The starting design is a nanobody modelled against a CDI immunity protein domain-containing protein.

Target: MYIEKKLNFRQFIFDASRGLGCVVSEGLEYVLDNDIDDPNEFDNVTFIIGGHESSTLRPQKFVELMQVVSDSYIREYPRDKEFINQSMNMLKKRYQHFNCGE

Starting nanobody: QVQLVESGGGLVQAGGSLRLSCTASGRTALILSMAWFRQAPGKERDRVSAILWVFGIPWYHDSVKGRFTISRDNAKNTVYLQMNSLKPEDTAVYYCAADNGFIIGGPDDYDYWGQGTQVTVSS

Modelled complex:
């Protein structure tokens, strides 16, 4: 049985690959394109901290950082490697038009 | 295991500045979030600031927002708390804490703790 933190990241990366953010912990969540009323208005990943503040990342930066977390997760839980890599590939594809910055 | 060592505390006049450092060693690749807590005599340990390590996303308690800045130096495995415009109310023992999950929570949510460093702000 995976500990709570391990199981949460599997769900987080899977949901992110489908444009869905989540509540990471008390006072922290992030919002992706399918979380907003009009996904066509999506331009940045928004982190909501403490219910009042927000911080933003470019989608390509979010993907880069999720790859870093995914690599760390796979090192600890190699049985999940195929699932995590598949989710990461879908996430990269989802936001690749933001990565084509010329 | 992860070990955390704080430094940079001391005595300072009101309006002054200090920079706290927290250096991590051991299995530091497991660290996903870090926080600074403080505890004044007779009070509970309160979260002052936090950072999602990989994302660089900071959080600040309202009482320090605009005065304190949390940052990371990836090359040194070190988190800093730059404390400006210090007030006597900021007097406390400051603790560095870390965890291997996406957590910005209370003290019970952090697995690793430093020894603490005293900050004293005189009027």
């Amino acid at each position: 049985m995976y500990i709570e933190k391990k199981l949460n990241f599997r769900q987080f990366i899977f949901d992110a690959s489908r444009g869905l953010g989540c509540v990471v912990s008390e006072g922290l969540e992030y919002v992706l394109d399918n979380d907003i009323d009009d996904p066509n208005e999506f331009d940045n990943v928004t982190f909501i901290i403490g219910g009042h503040e927000s911080s933003t990342l470019r989608p390509q930066k979010f993907v880069e950082l999720m790859q870093v977390v995914s690599d760390s997760y796979i090192r600890e839980y190699p049985r999940d490697k195929e699932f995590i890599n598949q989710s990461m590939n879908m996430l990269k594809k989802r936001y690749q038009h933001f990565n084509c910055g010329e | 295991q992860v070990q955390l060592v704080e430094s940079g505390g001391g005595l300072v006049q009101a309006g002054g500045s200090l920079r706290l450092s927290c250096t991590a060693s051991g299995r530091t690749a497991l660290i996903l979030s870090m926080a600074w807590f403080r505890q004044a005599p007779g009070k509970e340990r309160d979260r002052v600031s936090a950072i999602l390590w990989v994302f660089g996303i900071p959080w600040y308690h309202d009482s320090v927002k605009g005065r304190f800045t949390i940052s990371r130096d990836n090359a040194k495995n070190t988190v800093y708390l730059q404390m400006n415009s210090l007030k006597p109310e900021d007097t406390a023992v400051y603790y560095c804490a870390a965890d291997n999950g996406f957590i910005i929570g209370g003290p019970d949510d952090y697995d690793y703790w430093g020894q603490g460093t005293q900050v004293t702000v005189s009027s």

All structures and outcomes here are computed, with predicted scores standing in for measured affinities. Numbering runs sequentially along each chain, without an antibody scheme.

The binder's CDR1 lies against a target helix, where R27 forms a salt bridge with the target's E76. In CDR2, V54, F55 and I57 cover a hydrophobic patch that includes the target's F47, I49 and L65. CDR3 hydrogen-bonds through the backbone to the target's S25 and sets F102 against its F9 and F12.

## Design 1

The binder's L30 rests on the target's E76, I103 lies against K5 and S25, and D99 grazes K5. What does L30F+D99T+I103T do?

The modelled interface improves, making this the best design so far. F30 packs against the target's R75, T103 only brushes the target, and T99 has no lasting contact. The ring may offer the helix more surface, but no single edit can be credited.

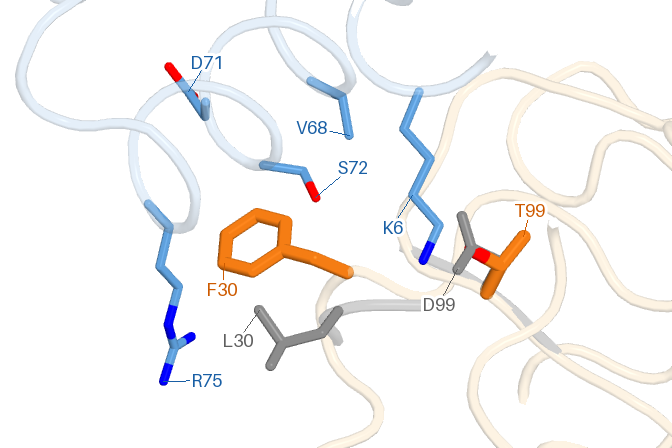
L30F and D99T near the target's K6, S72 and R75, with the old binder overlaid on the new pose (old side chains gray, new orange, target residues blue). Dashes in these pictures mark polar contacts in a single prediction; the text follows the consensus of the predictions, so the two can differ.

## Design 2

In CDR2, I57 touches the target's F47 and I49, while CDR3's N100 hydrogen-bonds to its E76. How does I57M+N100Y fare?

The pair is predicted to be tolerated, with no real gain, and is not kept. Methionine adds contacts with the target's S55 and L57, but tyrosine loses the hydrogen bond, so the effects may cancel.

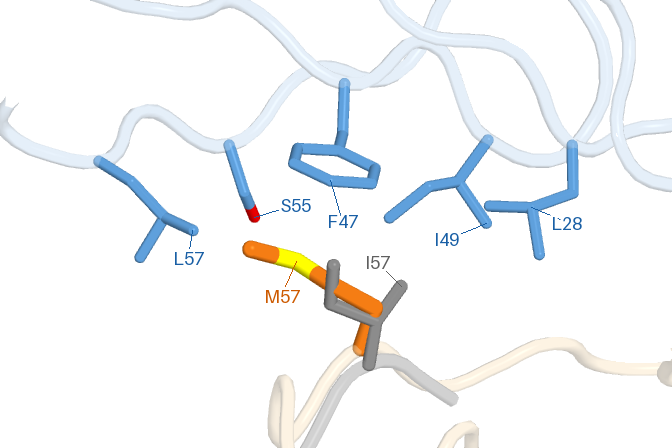
I57M beside the target's F47, I49, S55 and L57.

## Design 3

The binder's L52 sits on the target's L28, and D111 forms a salt bridge with K6. What follows from L52H+D111S?

The edits are expected to hurt badly and are dropped. The model finds no reliable pose. A polar ring at a hydrophobic contact could be responsible, as could the lost charge pair.

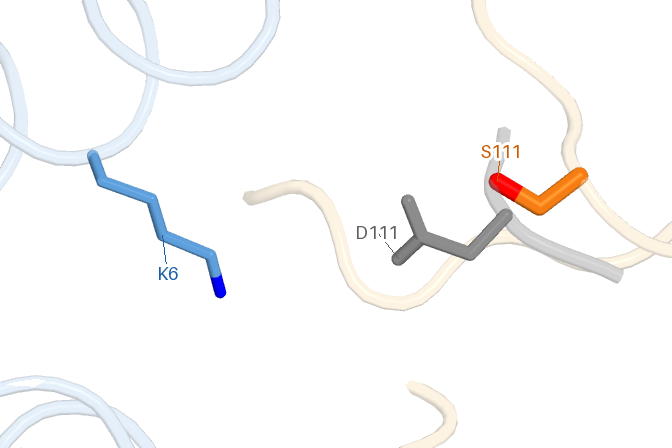
D111S beside the target's K6.

## Design 4

A29 in CDR1 has no stable contact, and G101 in CDR3 just reaches the target's K6. What about A29P+G101S?

This design is superior by the score and becomes the best so far. S101 packs against the target's K6, and P29 grazes E76. The pose shifts: F30 leaves the target's R75 for F9, V69 and Y73, while F102 loses F9 and V24. Both edits restrict backbone freedom, which may favor the new seating.

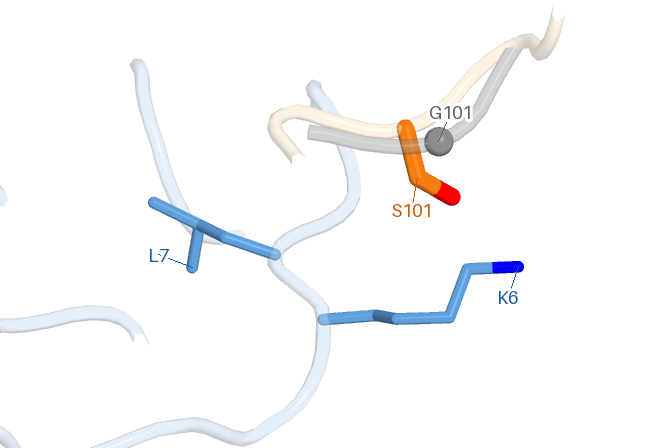
G101S near the target's K6 and L7, with the old binder overlaid on the new pose.

## Design 5

L52 now touches the target's L28 and F47. F102 contacts its L7, F12 and L28, with a backbone hydrogen bond to L7. How does L52R+F102Y compare?

It is far less likely to bind, by the model, and is discarded. No dependable pose emerges, perhaps because a charge and a hydroxyl are costly to bury among nonpolar side chains.

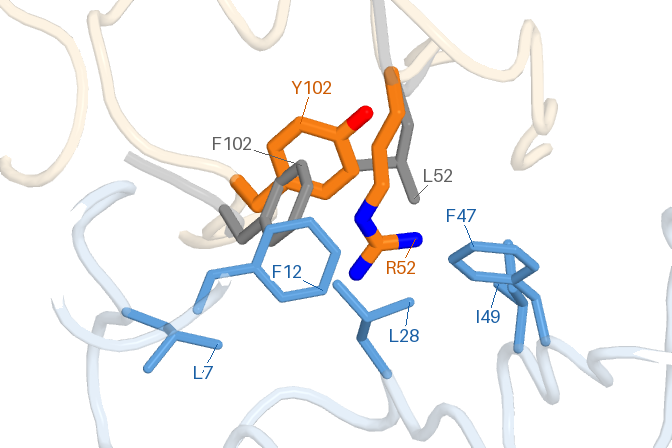
L52R and F102Y overlaid on the earlier pose, near the target's L7, F12, L28 and F47.

## Design 6

The binder's F55 nestles among the target's F12, F47, F62, L65 and M66, with L52 nearby on L28 and F47. What does L52Y+F55L bring?

The modelled interface deteriorates sharply, so neither edit stays. With the pose uncertain, the cause is a guess: tyrosine may crowd its site, or leucine may underfill the ring's space.

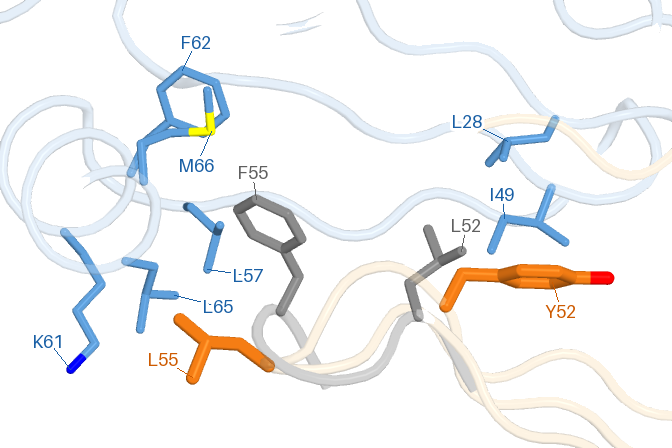
L52Y and F55L overlaid on the earlier pose, near the target's L28, F62, L65 and M66.

## Design 7

The binder's F30 lies against the target's F9, V69, S72, Y73, E76 and Y77, while F55 occupies its hydrophobic site. What is the effect of F30Y+F55W?

The pair is predicted to be very damaging and is set aside. The binder cannot be placed reliably. Both residues stay aromatic, but either site may resist extra bulk or a polar group.

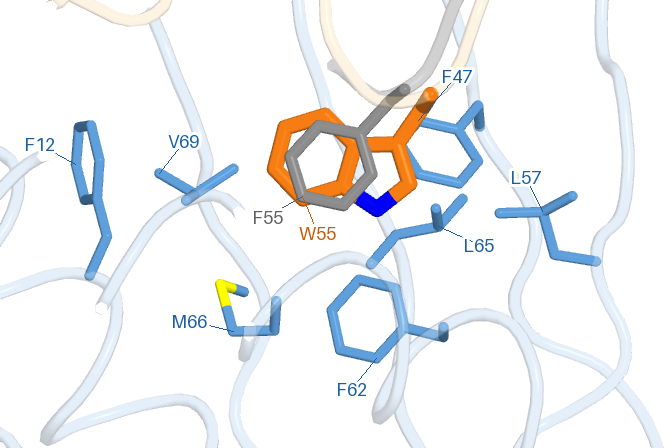
F55W among the target's F12, F47, F62, L65 and M66.

## Design 8

The binder's I57 covers the target's F47, I49 and S55. What happens with I57G alone?

The edit is expected to help and is carried forward. G57 makes a backbone hydrogen bond to the target's S55. The binder's L52 gains the target's I49, and F55 takes over its V69 from V54. Glycine's flexibility may let CDR2 settle better, since isoleucine and methionine offered more surface without this gain.

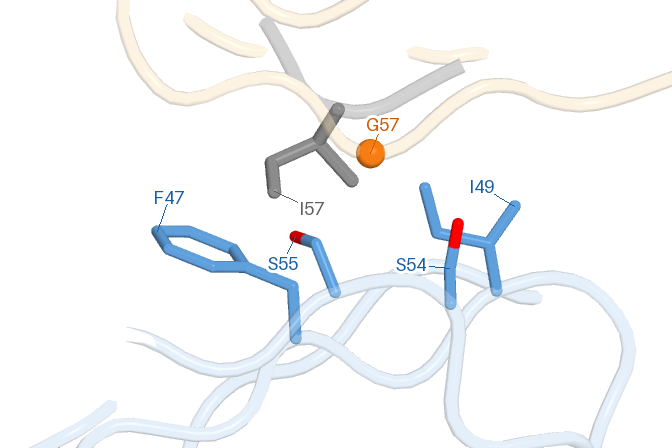
I57G beside the target's F47, I49, S54 and S55.

## Design 9

Next along CDR2, P58 has a backbone hydrogen bond with the target's S54. How does P58S fare?

The modelled interface scores about the same, and proline stays. Serine only skims the target's I49 and E53, while the binder's V54 regains V69, possibly offsetting the lost bond.

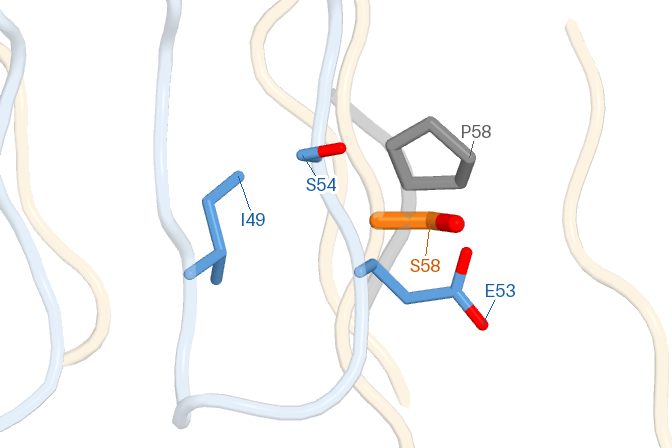
P58S near the target's I49, E53 and S54.

## Design 10

F30 rests on the target's F9 and the helix around Y73, and CDR3's I104 lies on its G27, L28 and I49. What comes of F30T+I104H?

The design is far inferior by the score and is dropped. No trustworthy pose is found. Both edits replace hydrophobic side chains with more polar ones, which probably weakens the packing.

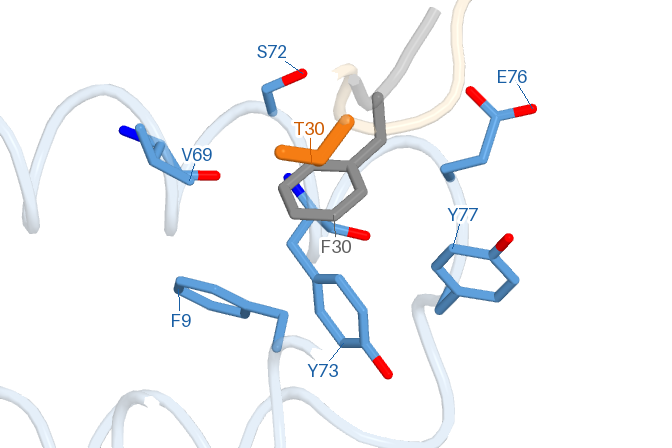
F30T overlaid on the earlier pose, facing the target's F9, V69, Y73 and Y77.

## Design 11

L52 touches the target's L28, F47 and I49, and CDR3's D109 has a backbone hydrogen bond with its K6. Where does L52V+D109L lead?

It is much more likely to bind, by the model, and becomes the best design so far. L109 keeps the bond and packs along the target's E4, K5 and K6, plausibly using their hydrocarbon stems while removing a negative charge near E4. V52 retains only the target's I49. The binder's V54 gains F47 and M66, and F55 trades F12, F62 and L65 for L28. Either edit could account for the gain.

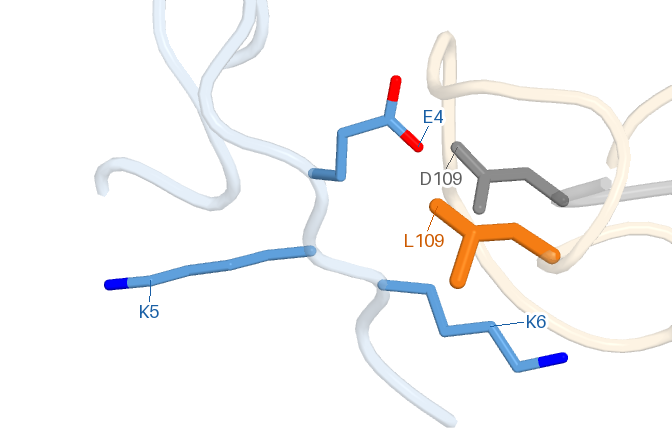
D109L alongside the target's E4, K5 and K6.

## Design 12

F30 contacts the target's F9 and the Y73 helix, F102 its L7, F9 and F12, and L109 its E4 to K6. How does F30L+F102V+L109K compare?

Together the edits are predicted to be highly damaging, and none is kept. The pose is unresolved. Two lost rings could leave gaps around the target's F9, and the new lysine might be repelled by its K5 and K6.

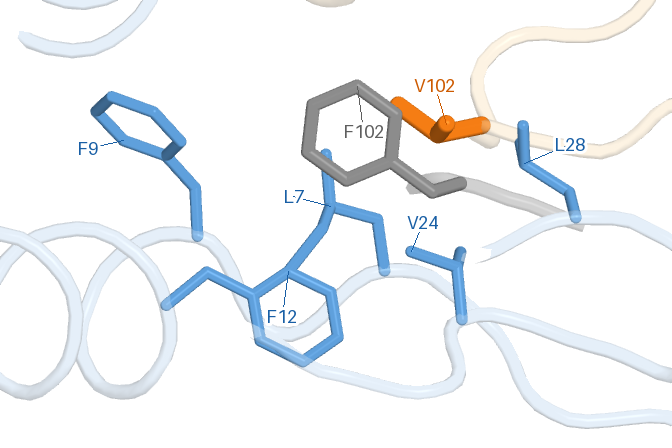
F102V facing the target's L7, F9 and F12.

## Design 13

The binder's F55 now lies on the target's L28, E29, Y30, F47 and I49, with a backbone hydrogen bond to S54. G57 grazes the target's I49 and S54. What does F55Y+G57I do?

The modelled interface deteriorates severely, and both edits are discarded. No convincing pose remains. The hydroxyl may lack a partner, or isoleucine may obstruct the rearranged loop.

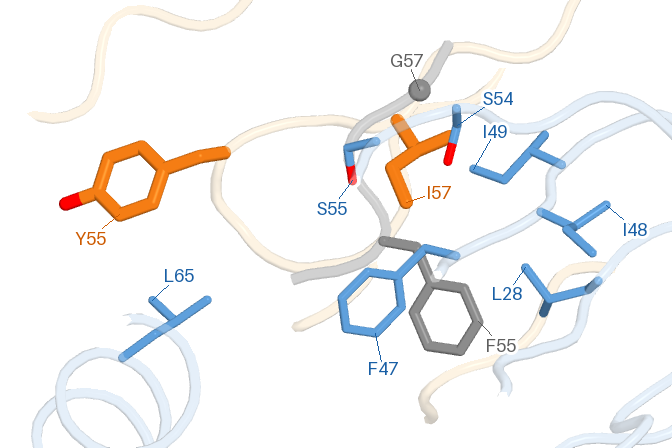
F55Y and G57I overlaid on the earlier pose, near the target's L28, F47, I49 and S54.

## Design 14

F30 spans the target's F9 and the Y73 helix, while T103 packs on its K6 and hydrogen-bonds to the K5 backbone. What about F30L+T103L?

The pair is expected to hurt greatly and is not adopted. The model cannot settle on a pose. Leucine has neither threonine's hydroxyl nor phenylalanine's broad face, and either loss could matter.

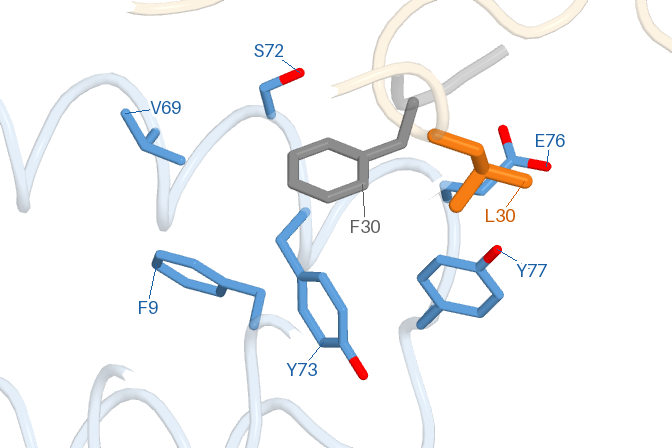
F30L overlaid on the earlier pose, beside the target's F9, V69, Y73 and Y77.

## Design 15

G106 in CDR3 makes only glancing contact with the target's E4. How does G106K fare?

This design is far inferior by the score, with no credible pose, so glycine stays. The contacts do not explain the loss, since lysine might have paired with the glutamate. Perhaps the loop needs a backbone shape that glycine allows.

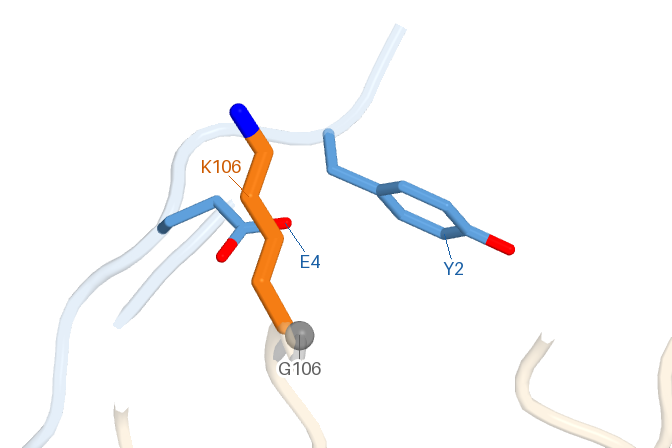
G106K near the target's Y2 and E4.

## Design 16

F30 touches the target's F9, V69, S72, Y73, E76 and Y77, and G57 skims its I49 and S54. What follows from F30L+G57I?

Binding is much less likely, by the model, and the pair is dropped. In a shifted pose, L30 keeps only the target's S72 and Y73. I57 packs on its F47 and I49, while the binder's V54 loses F47 and M66. Both the smaller CDR1 contact and the displaced CDR2 may contribute.

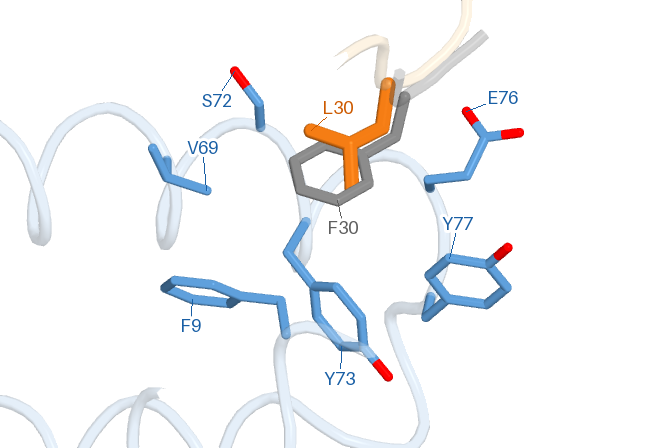
F30L beside the target's F9, V69, S72 and Y73.

## Design 17

T103 hydrogen-bonds to the target's K5 backbone and rests on K6, which the binder's D111 only brushes. What is the effect of T103W+D111L?

The edits are predicted to be severely damaging and are left out. No reliable pose is found. Tryptophan may be too bulky for threonine's place, though losing the acid near the target's lysines could also count.

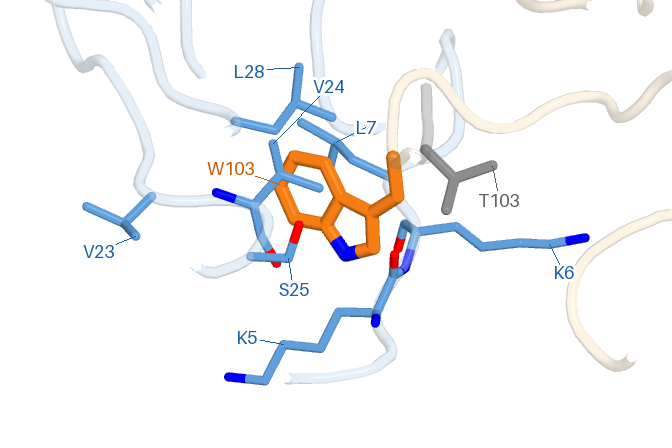
T103W near the target's K5, K6, L7 and S25.

## What the target wants

Design 11 is the overall best, far superior to the start by the score, with a confidently predicted interface. It carries A29P+L30F+L52V+I57G+D99T+G101S+I103T+D109L.

Final nanobody: QVQLVESGGGLVQAGGSLRLSCTASGRTPFILSMAWFRQAPGKERDRVSAIVWVFGGPWYHDSVKGRFTISRDNAKNTVYLQMNSLKPEDTAVYYCAATNSFTIGGPDLYDYWGQGTQVTVSS

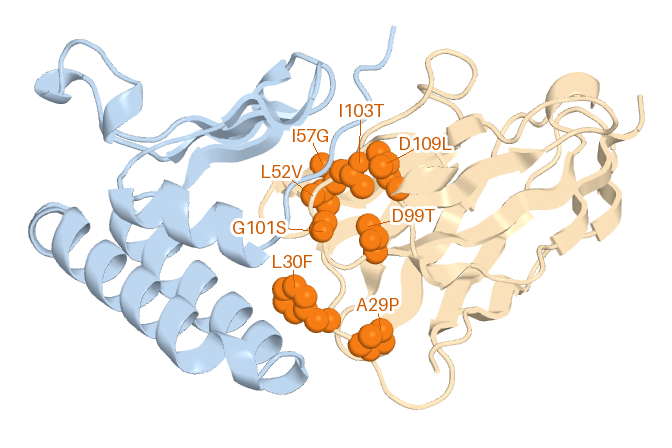
The final complex, with the target pale blue, the binder pale orange and side chains that differ from the start as orange spheres.

The predictions favor three phenylalanines on the binder: F30 against the target's F9 and Y73 helix, F55 on its L28, Y30, F47 and I49, and F102 on its L7, F9 and F12. In CDR2, they favor a compact hydrophobic residue at 52 and glycine at 57. In CDR3, they favor small polar S101 and T103 and hydrophobic L109 along the target's E4 to K6, with I104 on its L28 and glycine retained at 106. The binder's R27 keeps its salt bridge with the target's E76.

The predictions disfavor replacing any of the three rings, even with tyrosine, putting large or polar groups at 52, adding bulk at 103, and placing lysine at 106 or 109. Only the preferences at 57 and 106 rest on single edits, so the others are inferences from combinations.